The target was a glyoxalase from Actinomycetes, or possibly a single domain of it. The site lay across several of its strands and the adjoining loops, a surface of aliphatic side chains, prolines and glycines with a few polar and charged residues among them.

Target sequence: MAITGISHVALTVTDLDRSAAWYAQVLGWTEINRGRDATDVAVGLLPGGLPIVLRRHDITRAESFEESRPGLDHLSFQVASTDDLSQLTKTLTDVGATFTPAQEFEYGWILPFRDPDNIALEAQLPNY

The starting design was a 67-residue minibinder: QKVRTKYTEYDNGKTPKIVRADEWGVVEFTSKKGTFYYLLVFSKNGVIFSIRTISKKEYDKYLKELQ

Backbone model:
């Protein structure tokens, strides 16, 4: 028996409408369902097929993400080309997001950026 | 008494296309990166509780079961 992949990733956000719009614009996230059980939730799909769940809890212990807390340090998304990085840079600029310009490392290009709750994200174009 | 599965199909004119029974359904999603298929489970409030990627073959099989 082996794990064969990630089924989805769920991210806690403070404002569901704001984050849904931001993820749609920045990552091409397509919302397919929204509602409420114990939390407000929006479910959507990235262009590469990964489901991303956005969840707003009624009570959160922090108003902003911090990678130094045990949990998620960051989430990396793969892109296919330097054109994808250029387009992402333009979009991040247009929405006023925090990001570091794409830099080339031994294993490829990295573009770190922050979502509206400061969640640490990155786009990676692998050398391989 | 046995409860029959109720089927609901909806298409809002956009991808993805969702076909749903009462508590579960399937999705066909087409983007510039390809076509992807998913199996969904819904809570009683209609919120997606579970979502996982499936193959086209599994999708075709499940779609037949929903209809």
């Amino acid at each position: 028996m082996a794990i064969t992949g990630i089924s989805h990733v769920a991210l806690t956000v403070t404002d569901l409408d704001r984050s849904a719009a931001w993820y749609a614009q920045v990552l091409g996230w397509t919302e397919i369902n929204r509602g409420r059980d114990a939390t407000d939730v929006a479910v959507g799909l990235l262009p590469g097929g990964l489901p991303i769940v956005l969840r707003r809890h009624d009570i959160t212990r922090a108003e902003s993400f911090e990678e130094s807390r045990p949990g998620l340090d960051h989430l990396s998304f793969q892109v296919a080309s330097t054109d994808d990085l250029s387009q992402l840079t333009k979009t991040l600029t247009d929405v006023g997001a925090t990001f570091t310009p794409a830099q080339e490392f031994e294993y490829g290009w990295i573009l770190p950026f922050r979502d509206p709750d400061n969640i640490a994200l990155e786009a990676q174009l692998p050398n391989y | 008494q046995k409860v029959r599965t109720k089927y609901t199909e909806y298409d809002n004119g956009k991808t993805p296309k969702i076909v749903r029974a009462d508590e579960w359904g399937v999705v066909e999603f087409t983007s510039k990166k390809g076509t992807f298929y998913y199996l969904l489970v819904f809570s009683k409030n209609g919120v997606i509780f579970s979502i996982r990627t499936i193959s086209k073959k599994e999708y075709d099989k499940y779609l037949k079961e929903l209809q």

All structures and binding effects described here were predicted by a model, and none was measured in an experiment. Each mutant was made from the best design up to that point, called the incumbent, and was judged against it.

According to the prediction, the F36D mutant bound the target worse than the incumbent, which was the starting design. Phe36, on the binder's fourth strand, had lain against target Gly48 and Gly49, and with aspartate there the binder could not be placed reliably. Glycines leave their backbone open for a flat ring to cover, and a short, charged side chain was probably a poor replacement. The substitution was dropped.

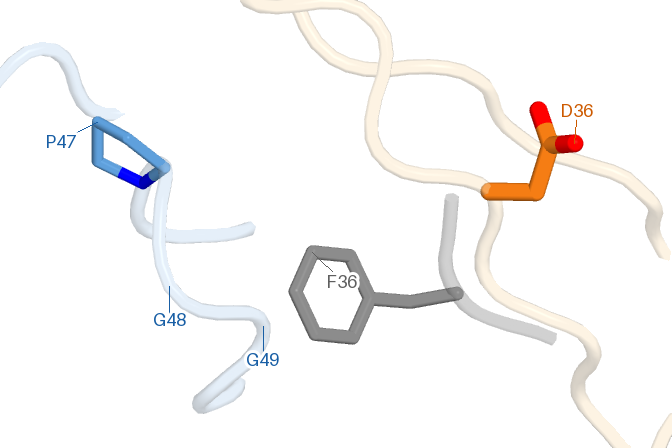
F36D laid onto the earlier design's pose, with the old side chain in gray, the new one in orange, and target Pro47, Gly48 and Gly49 in blue. Only one of the repeated predictions is pictured each time, with dashes for its possible hydrogen bonds; the discussion ignores those that don't recur across predictions.

The pair K33L and S43T was best thought of as a predicted downgrade to binding. Both sat in binder loops, where Lys33 had rested on target Pro47 and Gly48 and Ser43 had hydrogen-bonded to target Asp37. Leucine removed a charge, while threonine kept the hydroxyl but added a branch that may have crowded its loop. No dependable bound structure emerged, so the blame could not be divided, and neither was kept.

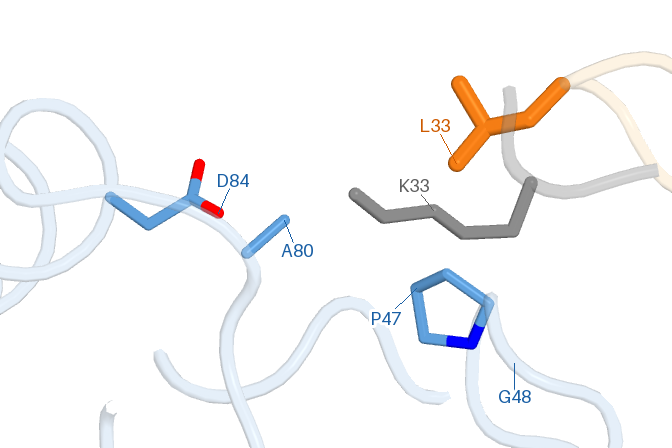
K33L laid onto the earlier design's pose, with target Pro47, Gly48, Ala80 and Asp84.

Under F29M, computed affinity for the target went down. Phe29, on the binder's third strand, had covered target Thr30, Leu45, Leu46 and Pro47, whereas the mutant's position on the target was uncertain. Methionine is hydrophobic too, but narrow and flexible, which suggested that this patch favored the breadth and rigidity of a ring. The incumbent stayed.

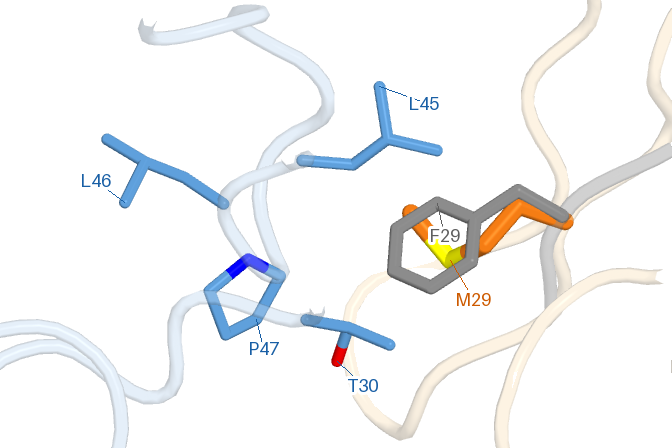
F29M beside target Thr30, Leu45, Leu46 and Pro47.

The thing to know about F29K was that it weakened the modelled interaction with the target. It removed the same ring from the patch around target Leu45, and again no bound arrangement could be trusted. Putting a charge on a largely nonpolar surface may have added a cost, though the methionine result implied that losing the ring was enough. The binder kept Phe29.

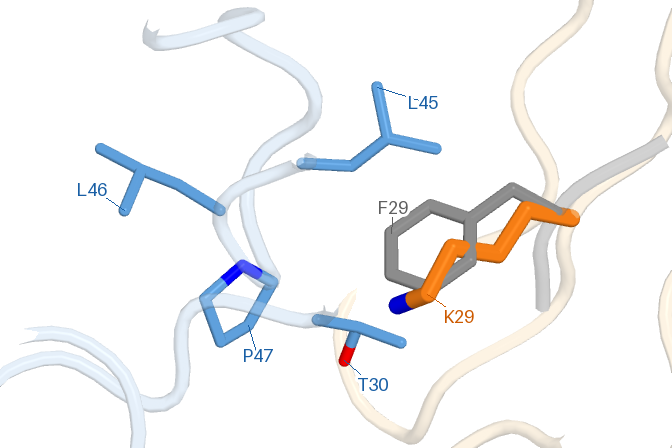
F29K with target Thr30, Leu45, Leu46 and Pro47.

Together, Y38L and V47N left the binder's predicted hold on the target looser than the incumbent's. Tyr38, on the binder's fourth strand, had leaned on target Leu45, Gly49 and Pro51 and hydrogen-bonded to the Gly49 backbone. Binder Val47, in a loop, had sat against target Gly35, Arg36, Asp37 and Val41. Leucine could not supply tyrosine's hydrogen bond, and asparagine made a nonpolar side chain polar. Either could explain the result, and the mutant, which had no well-defined placement, was set aside.

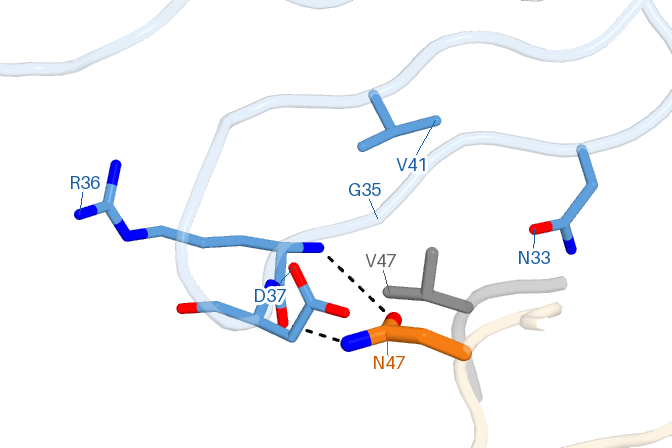
V47N among target Asn33, Gly35, Arg36, Asp37 and Val41.

In comparison to the incumbent, the binder carrying N45Q and R52Y showed essentially no change in predicted affinity. The binder's loop residue Asn45 had hydrogen-bonded to target Asp37, while the longer glutamine only grazed Arg36 and Asp37. On the binder's fifth strand, Arg52 had brushed target Ser7, and tyrosine found no lasting partner. Binder Ile51 also lost its packing against target His8. These contacts seemed dispensable, unless the two substitutions offset each other, and neither was adopted.

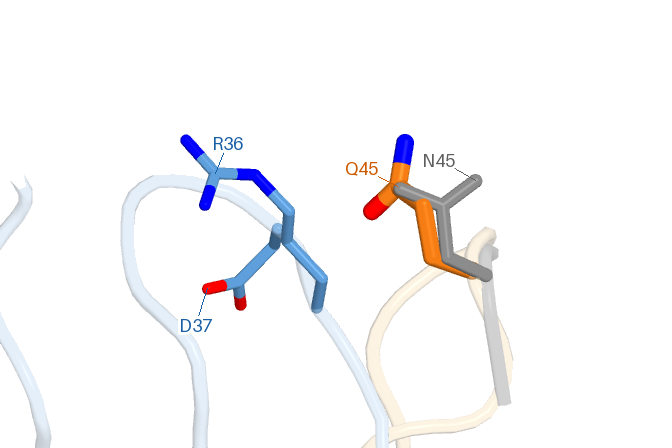
N45Q near target Arg36 and Asp37.

The mutant combining F36P and I48V was predicted to bind far worse than the incumbent. Besides the ring over target Gly48 and Gly49, it altered the binder's loop residue Ile48, which had nestled against target Ile32, Asn33 and Val43 and made a backbone hydrogen bond to Asn33. Proline lacks an amide hydrogen and may have disrupted the fourth strand, while valine offered less hydrophobic bulk. No credible complex was obtained, the two effects could not be separated, and the pair was rejected.

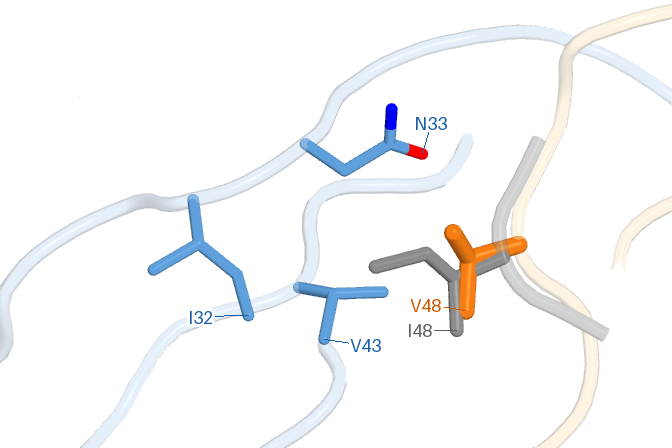
I48V with target Ile32, Asn33 and Val43.

V47E with I48N amounted to a downgrade in computed binding. These neighbors in the binder loop had spanned the target from Ile32 and Val43 across to Asp37, and the mutant had no convincing position on it. Glutamate may have been repelled by target Asp37, and asparagine would have put an amide against aliphatic side chains, but neither was tested alone. The incumbent stood.

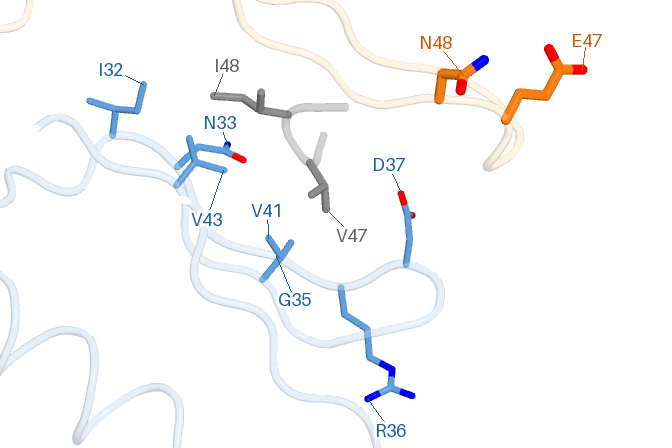
V47E and I48N laid onto the earlier design's pose, with target Ile32, Asn33, Gly35, Arg36, Asp37, Val41 and Val43.

Under F29I, predicted affinity fell. The ring's contacts with target Thr30, Leu45, Leu46 and Pro47 gave way to an unresolved interface. Isoleucine is hydrophobic and well suited to a strand, so its failure, alongside those of methionine and lysine, pointed to the size and flatness of phenylalanine as what counted. The substitution was discarded.

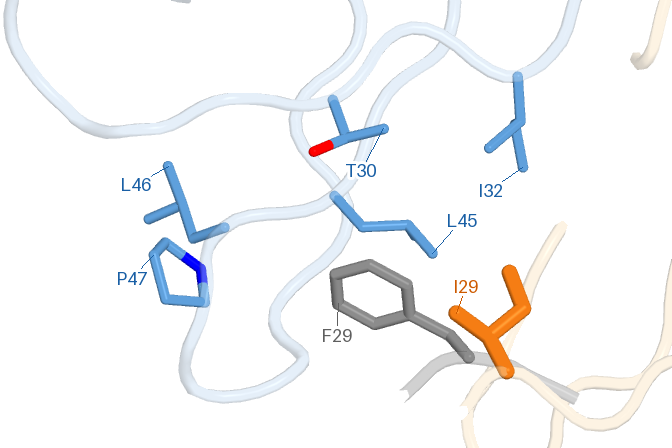
F29I beside target Thr30, Ile32, Leu45, Leu46 and Pro47.

The main point about I51N was that it greatly weakened the predicted interaction. Ile51, on the binder's fifth strand, had pressed against target His8 and Pro51, and with asparagine the model could not settle on a complex. The two side chains are not far apart in size, so polarity was the likely problem: an amide drawn out of water needs hydrogen-bond partners that it may not have found here. The binder retained Ile51.

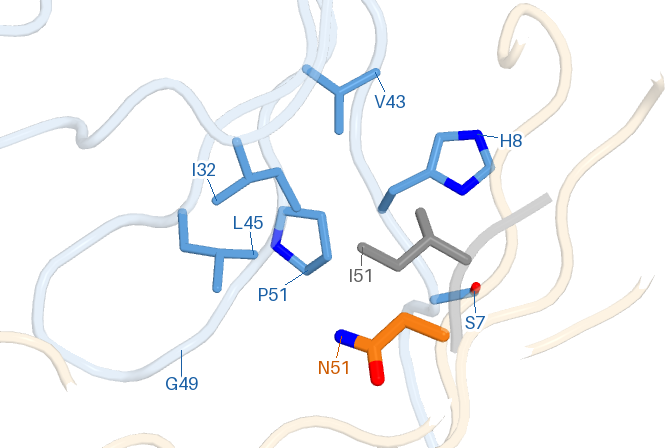
I51N with target Ser7, His8, Ile32, Val43, Leu45, Gly49 and Pro51.

F49R left the binder's modelled hold on the target tighter than the incumbent's. The contacts did not explain why. Neither residue at this fifth-strand position touched the target consistently, and binder Val47 lost its contact with target Val41. Possibly arginine suited an exposed position better than a hydrophobic ring, or was drawn from a distance toward target Asp37. The mutant became the incumbent.

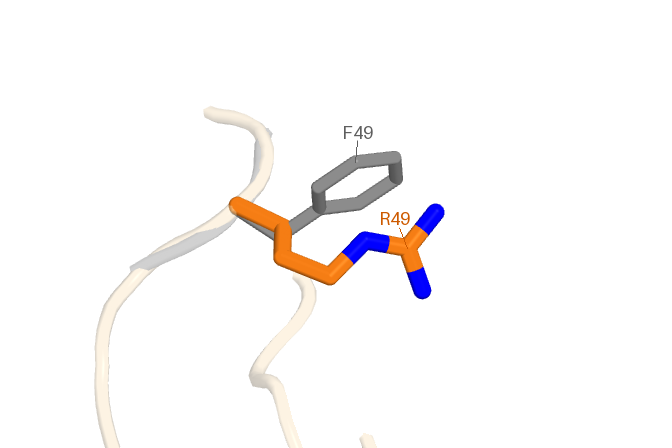
F49R, with no target residue close enough to be drawn.

Compared with this incumbent, the binder carrying V27L showed no real change in computed affinity. Val27, on the binder's third strand, had made no regular contact, whereas the longer leucine reached target Ile32, and binder Val47 settled against target Asp37. The added hydrophobic contact looked chemically sensible but brought no evident benefit, and it was not carried forward from this mutant.

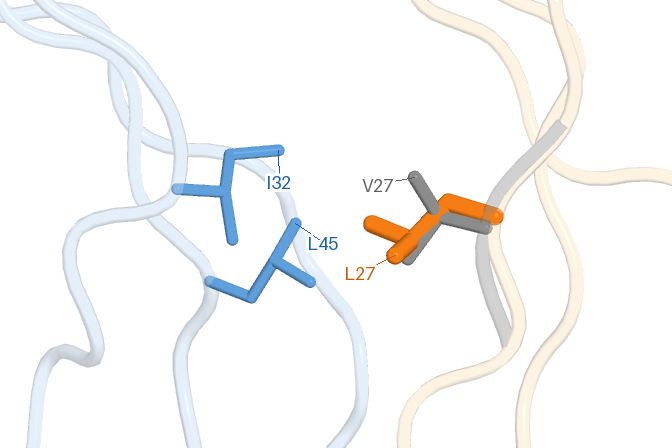
V27L near target Ile32 and Leu45.

According to the prediction, the G46L mutant bound about as well as the incumbent. Gly46, in a binder loop, had hydrogen-bonded through its backbone to target Asn33, and leucine did the same. Binder Ser43 picked up a hydrogen bond to target Asp37, and binder Val47 packed against that residue, to no net effect. A contact made by the main chain could apparently tolerate a larger side chain. Glycine stayed.

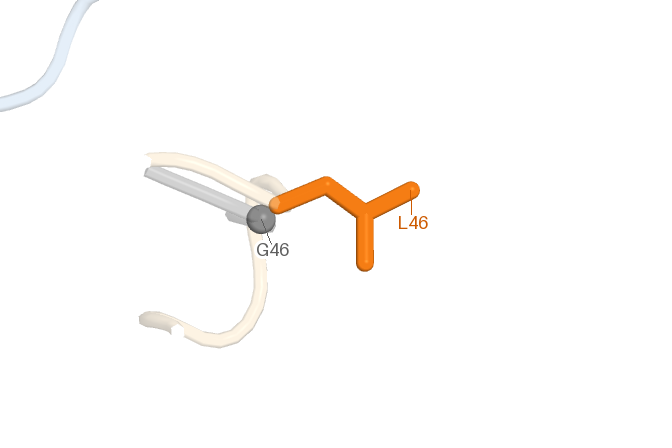
G46L, with no target residue near enough to be shown.

K14A could be read as an upgrade to predicted binding. Lys14, on the binder's second strand, had only skimmed target Thr30, while alanine sat against it. Binder Tyr10, on the first strand, also gained packing against Thr30 and a hydrogen bond to the backbone of target Glu31. Trimming a long, charged side chain probably let this edge of the binder lie closer. K14A joined F49R in the incumbent.

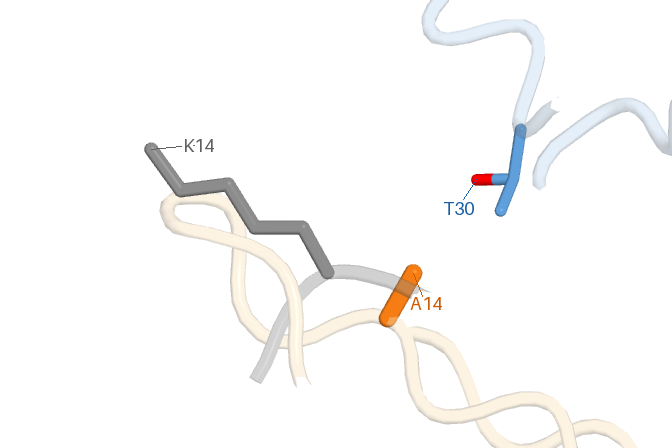
K14A beside target Thr30, with the old binder laid onto the new pose.

Under V27L and K33L together, expected affinity for the target went up. Binder Val27 had by now been in slight contact with target Ile32, and leucine lightly touched both Ile32 and Leu45. Binder Leu33 kept the lysine's packing against target Pro47 and Gly48 but gave up a salt bridge that the incumbent had made to target Asp84. Elsewhere, binder Asn12 gained a hydrogen bond to target Thr30, binder Arg49 formed a salt bridge with target Asp37, and binder Ile18 came away from target Ile32.

Leucine plausibly suited both nonpolar surfaces, but neither substitution could take the credit alone. On earlier backgrounds V27L had been neutral and K33L had lost alongside S43T, so context may have mattered. Both were carried forward.

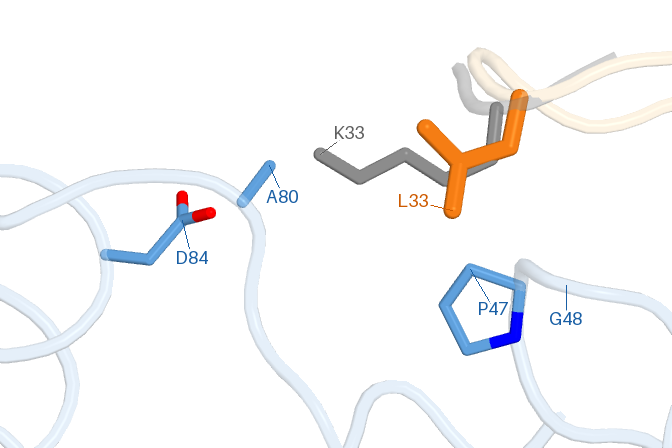
K33L with target Pro47, Gly48, Ala80 and Asp84.

The thing to note about P16A was that it strengthened the computed interaction. Pro16, on the binder's second strand, had rested on target Ile32, which alanine scarcely reached. Instead, binder Tyr10 packed against Ile32, and binder Ile51 gained a backbone hydrogen bond to target His8. Binder Tyr10 lost its bond to target Glu31, and binder Ala14 its packing against target Thr30. Removing a proline may have let the strand become more regular and the sheet reseat itself. The mutant became the incumbent.

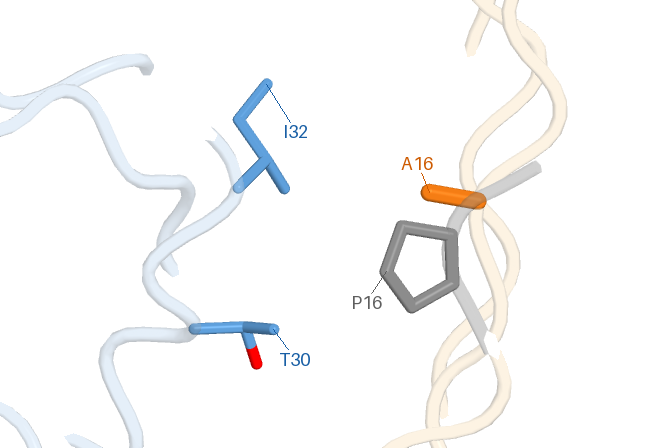
P16A near target Thr30 and Ile32.

F29I, made on this background, left the predicted hold looser than the incumbent's. Binder Phe29 had bridged target Thr30 and Leu45, while isoleucine reached only Leu45. This agreed with the earlier substitutions at the position and supported the inference that the ring spanned a width the alternatives could not cover as well. Phenylalanine was kept.

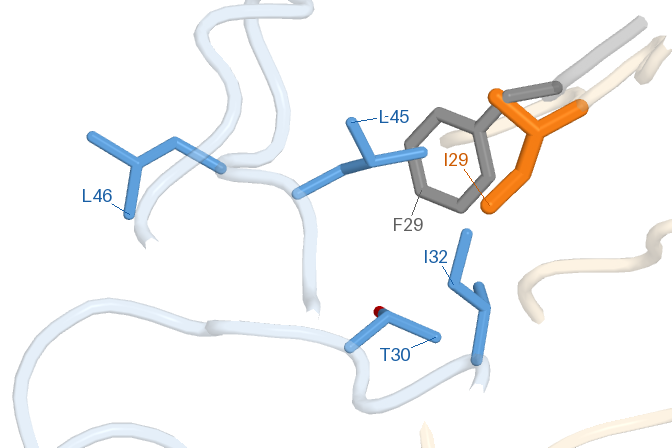
F29I with target Thr30, Ile32, Leu45 and Leu46.

Relative to the incumbent, the binder carrying T5A showed no appreciable change in modelled affinity. Neither threonine nor alanine at this position on the binder's first strand engaged the target, so the interface presumably had little to gain or lose. The substitution was not taken up.

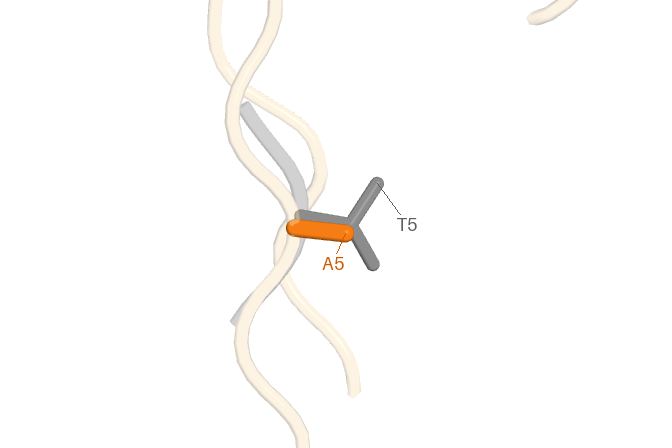
T5A, with no target residue close enough to appear.

By the prediction, the I48R mutant bound far worse than the incumbent. Binder Ile48 had fitted against target Ile32, Asn33 and Val43, with a backbone hydrogen bond to Asn33, and arginine sustained none of this. Binder Gly46 also lost its backbone bond to target Asn33, and binder Arg49 its packing against target Asp37. A long, charged side chain probably could not occupy this hydrophobic spot and displaced the surrounding loop. It was rejected.

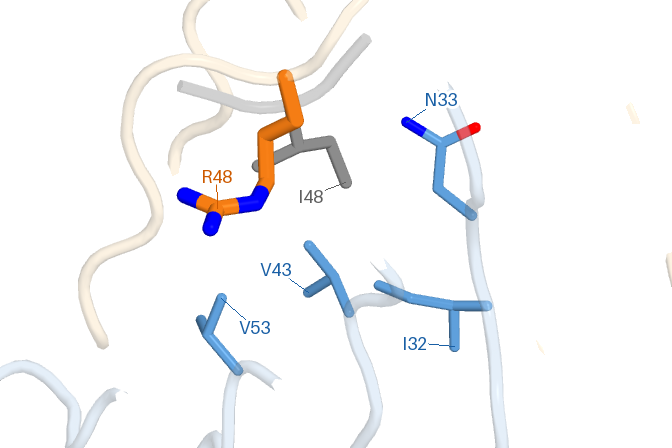
I48R with target Ile32, Asn33, Val43 and Val53.

The best design overall was the incumbent established by P16A, which carried K14A, P16A, V27L, K33L and F49R. It was predicted to bind far better than the starting design, and its interface was modelled with confidence.

Final sequence: QKVRTKYTEYDNGATAKIVRADEWGVLEFTSKLGTFYYLLVFSKNGVIRSIRTISKKEYDKYLKELQ

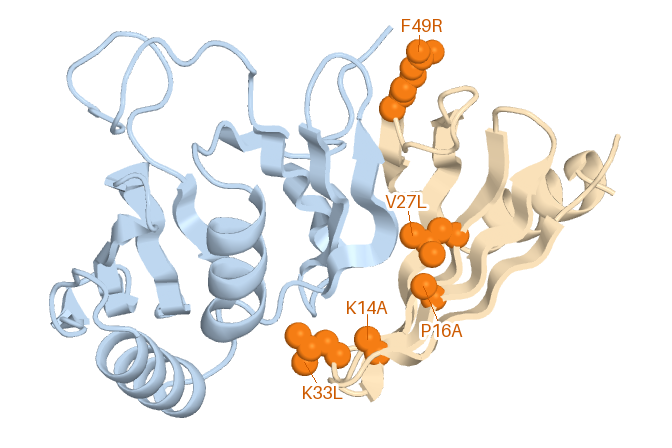
The whole final complex, with the target in pale blue, the binder in pale orange, and the side chains that differ from the start as orange spheres.

Overall, the predictions favored a hydrophobic binder face secured by hydrogen bonds involving the backbone. Aromatic side chains covered one part of the site: binder Phe29 over target Thr30 and Leu45, binder Phe36 over target Gly48 and Gly49, and binder Tyr38 against target Leu45 and Pro51, with a bond to the Gly49 backbone. Branched aliphatic side chains covered the other: binder Ile48 against target Ile32 and Val43, binder Ile51 against target His8, Val43 and Pro51, and binder Val47 against target Gly35 and Asp37. The backbones of binder Gly46 and Ile48 held target Asn33, while binder Ser31, never varied, bonded to the backbone of target Pro47. The case for binder Tyr38 and Val47 was less firm, since they were changed only in double mutants.

Around that core, the predictions favored alanine at binder positions 14 and 16, with Tyr10 lying against target Thr30 and Ile32. They also favored leucines at binder positions 27 and 33 as a pair, and arginine at 49, which ended in a salt bridge with target Asp37. They argued against replacing the rings at binder positions 29 and 36, and against polar or charged residues at 48 and 51. An extra contact at the rim did not by itself ensure a gain in predicted binding.